# Mutating an antibody against a cupin domain

A surface of strands and loops poses a mixed chemical problem: nonpolar groups need close-fitting neighbours, while polar groups need partners to replace the water they lose. Here an antibody Fv faces such a surface on a cupin type-2 domain-containing protein from Acetobacteraceae. All structures and binding effects below are computed, not measured.

Target sequence: MSASRTLPPSARPFTRSAEAETTVITAVEGRPLPGPVRLRTLAVTPSMVFVETTFAPGVGSPPHSHADHDSIVYVVRGRMRVTIGGETWEAGPGDAFQHLPGVVHHMEALEETVTVEVKSPPVRTW

Starting antibody: VH: EVQLQQSGAELVRPGASVKLSCTASGFTITNYNMHWVKQRPEQGLEWIGRIYPRSGRTRYAPKFQDKATITADTSSNTAYLQLSSLTSEDTAVYYCTRPSENPPTAMGYWGQGTTLTVSS VL: DIQMTQTTSSLSASLGDRVTISCRASQDIYDVLNWYQQKPDGTVKLLIYYADELESGVPSRFSGSGSGTDYSLTISNLEQEDIATYFCQQTYAEPWTFGGGTKVEIK

Modelled complex:
Amino acid sequence: MSASRTLPPSARPFTRSAEAETTVITAVEGRPLPGPVRLRTLAVTPSMVFVETTFAPGVGSPPHSHADHDSIVYVVRGRMRVTIGGETWEAGPGDAFQHLPGVVHHMEALEETVTVEVKSPPVRTW
Amino acid sequence: EVQLQQSGAELVRPGASVKLSCTASGFTITNYNMHWVKQRPEQGLEWIGRIYPRSGRTRYAPKFQDKATITADTSSNTAYLQLSSLTSEDTAVYYCTRPSENPPTAMGYWGQGTTLTVSS
Amino acid sequence: DIQMTQTTSSLSASLGDRVTISCRASQDIYDVLNWYQQKPDGTVKLLIYYADELESGVPSRFSGSGSGTDYSLTISNLEQEDIATYFCQQTYAEPWTFGGGTKVEIK
């Protein structure tokens, strides 16, 4: 695995929400997003990264896939259409879904939506 | 150099089982889905399924769910395809494949193929 | 299951010709489509991914196009080494499925 994509661990074990770095991302896994997405990296350990992502209505991710990590997504608020491996659900607060290696997935926010996501190993996909 | 070396041709009787192998060099299979593809003349290419060796998770096309078992041994860097209850319909060339890095849904690397003949 | 259809099973063309091979999906696959070349000896190579992205090391005379359900592979200047069977494949949804193949021969 190339080290160029691995995120360095957080320097401290605690992150204040107001101090978390915000990044506006425009692509995921090399595929352009249909609109900008706000991503905050909340924590990185040697084995995983935890991010928060905010989607305006109609924004999401295009169909894409990845080889080098698993991820789990949890919906904090909002409502999102999620398609994984060709099957589609509407996800609301409290729902969770997985992005496994080699499986095409995409999503679209149906209203303003906030998710959190853990990726393992801790790779930058944006 | 990434290479996938498949086991040699097999001639087997109906009703038997066979286990085909695919040994990787130039990379470790641990974090790559390893796929198997069946090819018969006139039937084209059929995706059998995949395994993710780190977790052992598998997926199969519905047609192969009760026919094929895909396994992997990370210590020998080898993926396996076991076919059970063989019939003449199983006579085919079988390929193992590894995905590209980006996207991991393109089969960037192919083994040389293993010919399986099921004959009474 | 998503069906992939290549209506032309074989074609003959002269050296130097422009050859176009068609592939149709039974539903939208969002450009998640690959093209493969299988030589007569059975060797398989990836040519195109994401419908129009050229794999590294593949000659620039190969190109892909299309969207939605209709896709094509074009060889702009047919060479002897391009005698092969060409398969499209969708990998948008499992089970992954291939087109039936199009065999290209020299007249």

Antibody residues are marked HC (heavy chain) or LC (light chain) and numbered sequentially along each chain. Each candidate is compared with the reference, the best design so far. The starting antibody has no reliably modelled binding position.

## HC tyrosine 52 to phenylalanine, LC tyrosine 30 to isoleucine, LC tyrosine 92 to valine

These mutations in CDR-H2, CDR-L1 and CDR-L3 are together predicted to diminish binding. All remove hydroxyl groups, but neither complex is modelled reliably enough to explain the result. The reference stands.

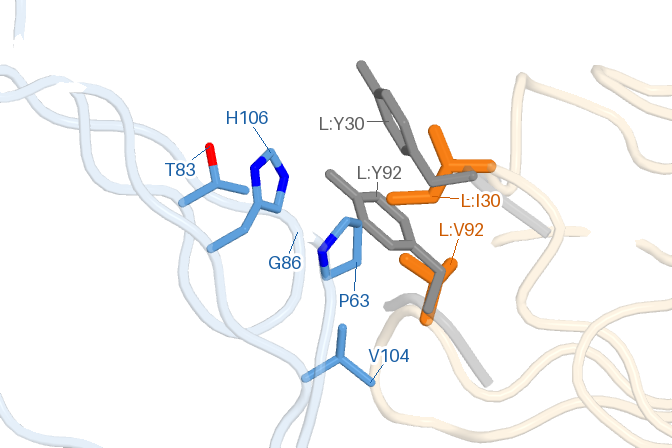
LC Tyr92 to valine and LC Tyr30 to isoleucine near target Pro63, Val104 and His106, with old side chains gray, new ones orange and the target blue. Only one of the repeated predictions is pictured each time, with dashes for its possible hydrogen bonds; the text counts only contacts that most of the models share.

## HC threonine 105 to tryptophan

Tryptophan at this CDR-H3 position is expected to hurt. It adds considerable bulk, but the antibody's placement remains too uncertain to identify a clash. Threonine stays.

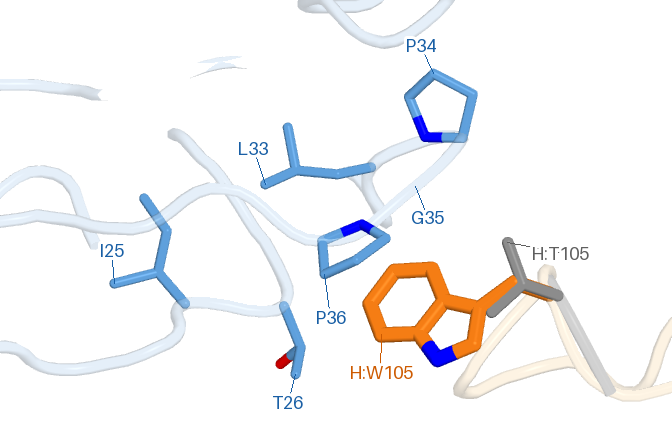
HC Thr105 to tryptophan near target Ile25, Thr26 and Leu33, with the old antibody superimposed on the new placement.

## HC tyrosine 52 to glutamate, LC tyrosine 30 to methionine, LC tyrosine 49 to phenylalanine

This combination is predicted to boost binding and becomes the reference. A defined interface emerges, with flexible, nonpolar LC Met30 against the ring of target Pro63. HC Glu52 and the framework residue LC Phe49 make no consistent target contact, though no single mutation can be credited.

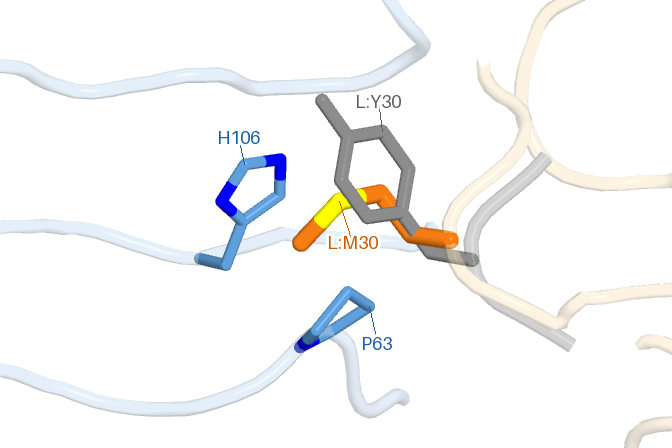
LC Tyr30 to methionine beside target Pro63 and His106.

## HC proline 104 to leucine, LC valine 32 to alanine, LC tyrosine 50 to glycine

Together these mutations are expected to hurt badly. In the reference, HC Pro104 rests against target Ser65, His66, Ala67 and Gly102. LC Val32 meets target Pro63 and Val104, and LC Tyr50, in CDR-L2, lies against target Arg31. The candidate has no dependable placement, perhaps because it alters three packing surfaces at once, and is discarded.

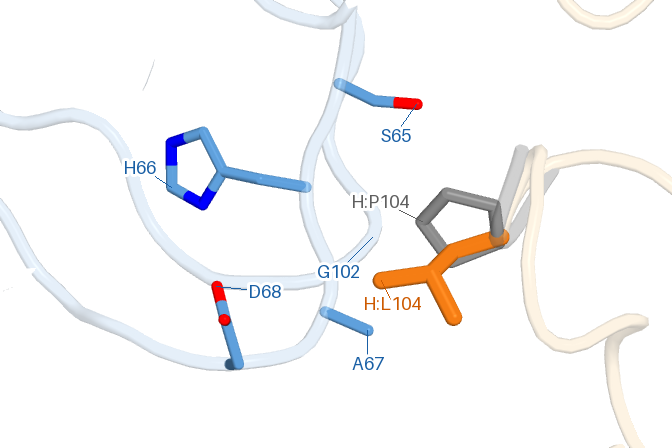
HC Pro104 to leucine near target Ser65, His66 and Ala67, with the variant superimposed on the earlier placement.

## LC proline 95 to asparagine

This CDR-L3 mutation is expected to help and is carried forward. Neither residue consistently touches the target, so the effect is probably indirect, through loop shape. Elsewhere, HC Thr105 gains a hydrogen bond to target Ser65. HC Glu52 now contacts target Pro101, although it also approaches the like charge of target Asp70.

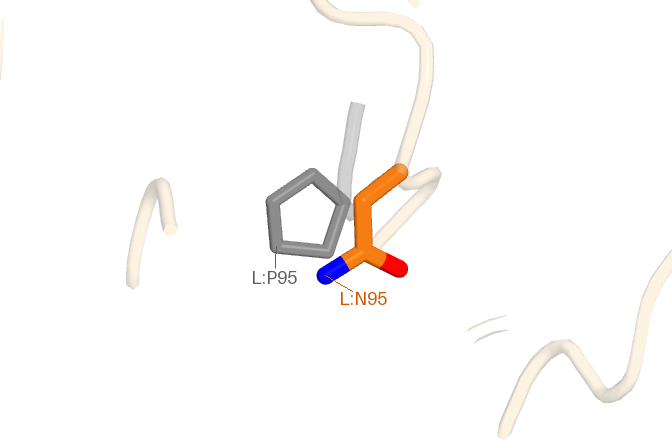
LC Pro95 to asparagine, with no target residue close enough to draw.

## HC proline 104 to lysine, LC tyrosine 50 to glutamine, LC threonine 91 to valine

A steep drop in binding is predicted for this trio. The reference has HC Pro104 against target Ser65 through Ala67, LC Tyr50 against target Arg31, and LC Thr91 grazing target Val104. The candidate loses its defined placement. Trading two rings for flexible polar chains may be responsible, but the effects cannot be separated. None is kept.

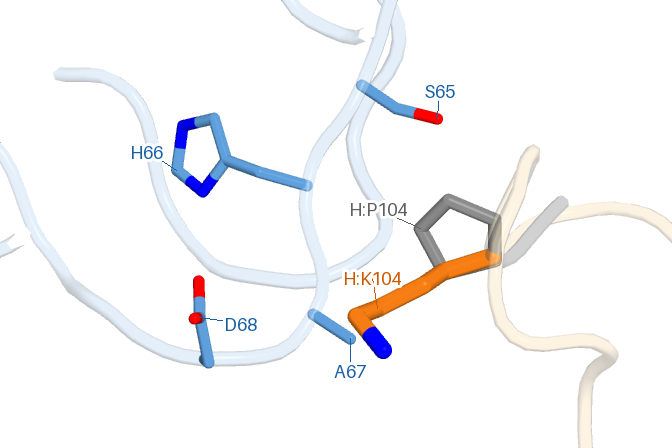
HC Pro104 to lysine near target Ser65 through Asp68, with the variant superimposed on the earlier placement.

## HC proline 103 to aspartate

Aspartate here in CDR-H3 is predicted to boost binding, giving a new reference. Like proline, it only brushes target Ser65. HC Asn102 loses a hydrogen bond to the backbone of target Glu29, and HC Thr105 loses its hydrogen bond to target Ser65 and its packing on target Val104. These contacts do not explain the gain.

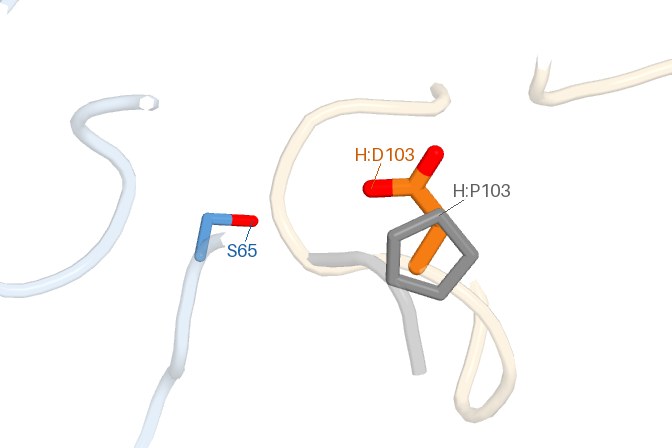
HC Pro103 to aspartate beside target Ser65.

## LC tyrosine 92 to serine

This single mutation is expected to hurt severely. LC Tyr92 packs against target Gly86 and His106, hydrogen-bonds to that histidine, and forms a backbone-to-backbone hydrogen bond with the glycine. With serine, the complex is no longer reliably placed. Serine keeps a hydroxyl but lacks the ring's reach and surface, which probably explains the loss. Tyrosine stays.

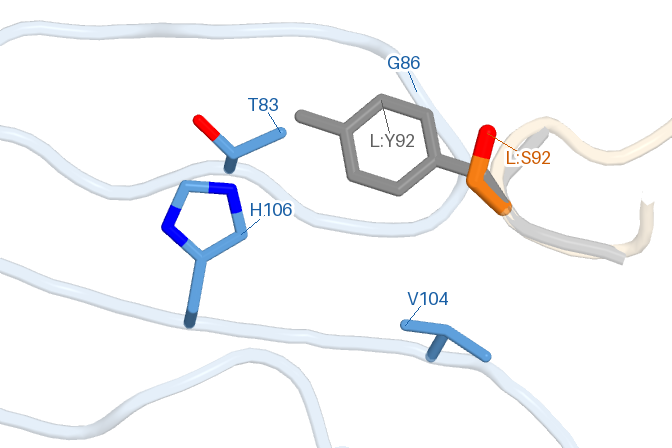
LC Tyr92 to serine near target Gly86, Val104 and His106.

## LC methionine 30 to leucine

Leucine is predicted to leave binding essentially unchanged. It preserves the contact with target Pro63 and adds one with target His106, suggesting that either nonpolar chain serves. The reference keeps methionine.

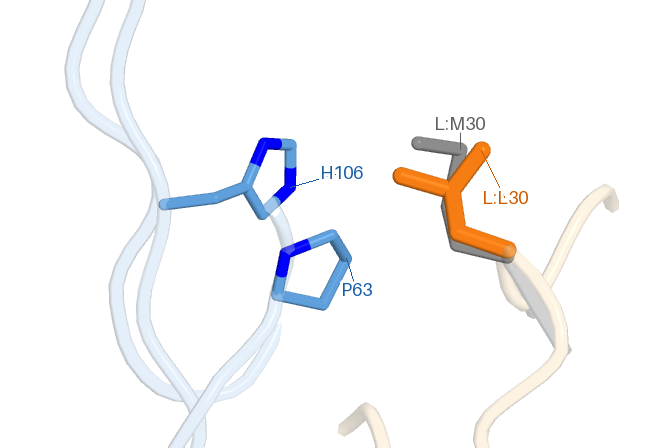
LC Met30 to leucine beside target Pro63 and His106.

## HC arginine 54 to leucine, LC tyrosine 50 to glycine, LC tyrosine 92 to serine

These mutations are predicted to diminish binding sharply and are dropped. HC Arg54, in CDR-H2, only skims target Asp68, His69 and Pro121, whereas the two LC tyrosines engage target Arg31, Gly86 and His106. The candidate's placement becomes uncertain. LC Ser92 alone has a similar effect, so little can be learned about the other two.

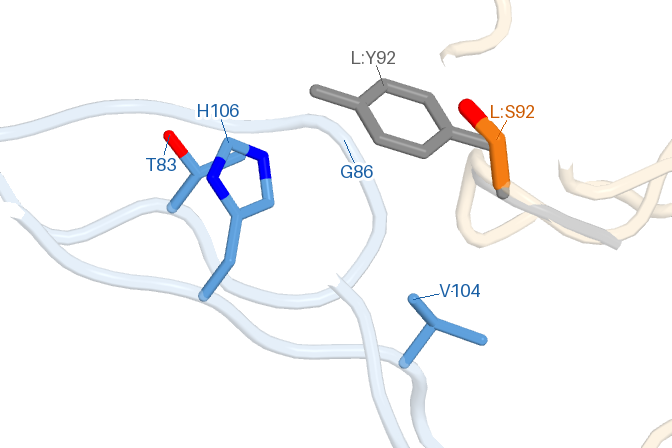
LC Tyr92 to serine near target Gly86 and His106, with the variant superimposed on the earlier placement.

## HC aspartate 103 to glycine

Glycine is expected to hurt greatly, so aspartate remains. Losing the faint contact with target Ser65 hardly accounts for this. Glycine may instead make CDR-H3 too flexible beside HC Pro104.

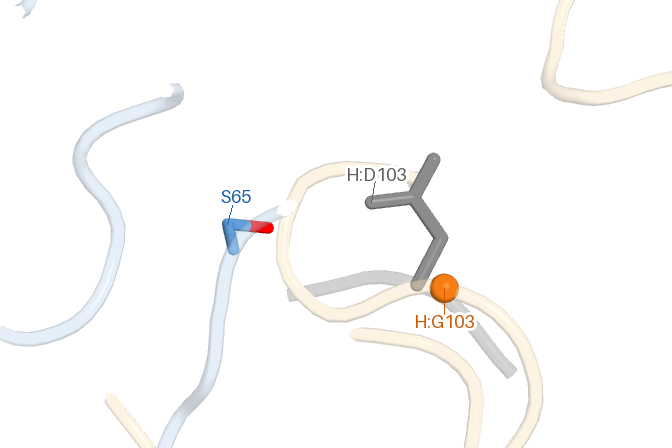
HC Asp103 to glycine beside target Ser65.

## HC threonine 105 to valine

Valine is expected to help and joins the reference. It keeps threonine's packing on target Gly102 and adds target Val104, while LC Tyr50 gains a hydrogen bond to the backbone of target Pro63. Swapping a hydroxyl for a methyl plausibly suits this nonpolar patch without adding tryptophan's bulk.

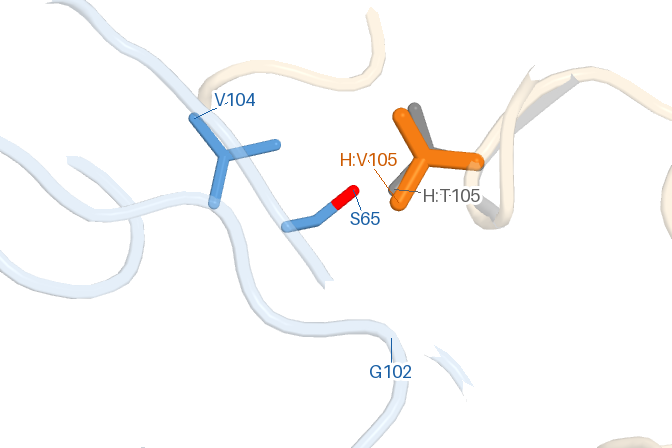
HC Thr105 to valine near target Ser65, Gly102 and Val104.

## LC alanine 93 to valine

This CDR-L3 mutation is predicted to diminish binding greatly and is not kept. Both residues make only light contact with target Gly85 and Gly86. However, LC Tyr92 loses its backbone hydrogen bond to target Gly86, and LC Glu94 loses its own to target Gly85. The branched side chain probably disturbs this close backbone pairing, and new packing between LC Tyr92 and target Val104 does not compensate.

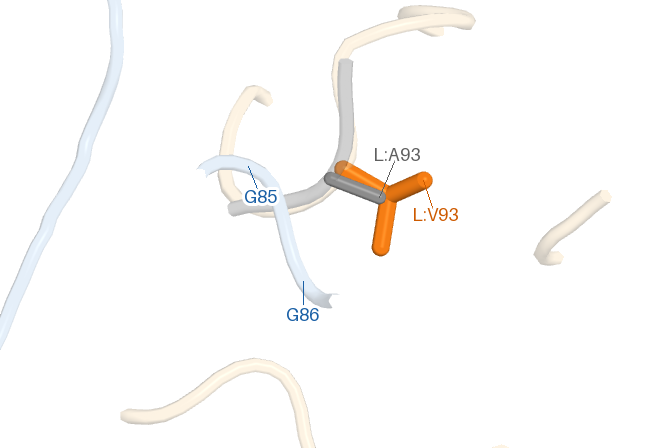
LC Ala93 to valine beside target Gly85 and Gly86.

## LC tyrosine 50 to glutamine

On its own, glutamine is expected to hurt. Tyrosine lies against target Arg31 and hydrogen-bonds to the backbone of target Pro63, whereas glutamine merely grazes the arginine. The salt bridge from LC Glu53 to target Arg31 also disappears, as does the contact between HC Glu52 and target Pro101. The aromatic ring may hold the arginine in position, and tyrosine is retained.

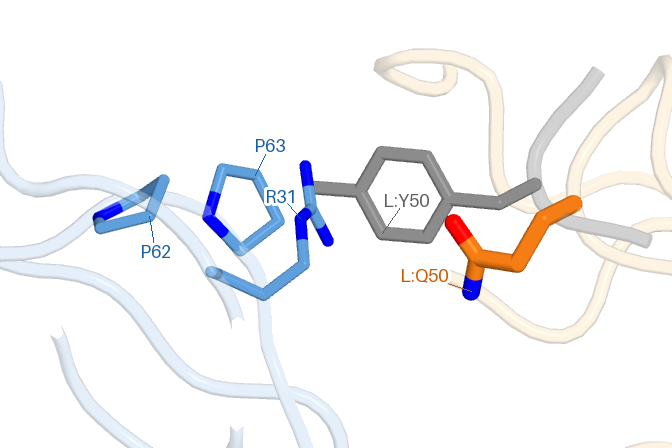
LC Tyr50 to glutamine near target Arg31, Pro62 and Pro63.

## What this target asks of a binder

The best design carries HC Glu52, Asp103 and Val105 with LC Met30, Phe49 and Asn95. It is predicted to bind far better than the starting antibody, through a confidently modelled interface.

Final antibody: VH: EVQLQQSGAELVRPGASVKLSCTASGFTITNYNMHWVKQRPEQGLEWIGRIEPRSGRTRYAPKFQDKATITADTSSNTAYLQLSSLTSEDTAVYYCTRPSENDPVAMGYWGQGTTLTVSS VL: DIQMTQTTSSLSASLGDRVTISCRASQDIMDVLNWYQQKPDGTVKLLIFYADELESGVPSRFSGSGSGTDYSLTISNLEQEDIATYFCQQTYAENWTFGGGTKVEIK

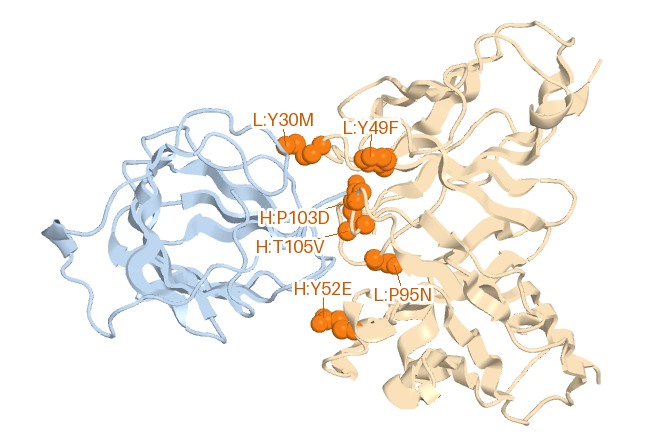
The final complex, with the target pale blue, the antibody pale orange and side chains that differ from the start as orange spheres.

The predictions favor tyrosine at two positions: LC 92, against target Gly86 and His106, and LC 50, against target Arg31 and the Pro63 backbone. They also favor alanine at LC 93, where a small side chain appears to let CDR-L3 pair with the backbone of target Gly85 and Gly86.

Modest nonpolar side chains suit the patch around target Pro63 and Val104: methionine or leucine at LC 30, and valine at HC 105. LC Val32 adds to this packing and HC Pro104 covers target Ser65 through Ala67, though neither is tested alone. The modelled polar contacts include salt bridges from LC Glu53 to target Arg31 and from HC Arg57 to target Asp70, plus a hydrogen bond from HC Asn33 to the backbone of target Pro101.

Aspartate at HC 103 and asparagine at LC 95 are favored despite little or no direct contact. The predictions argue against removing either key aromatic ring, placing valine at LC 93, or putting glycine at HC 103.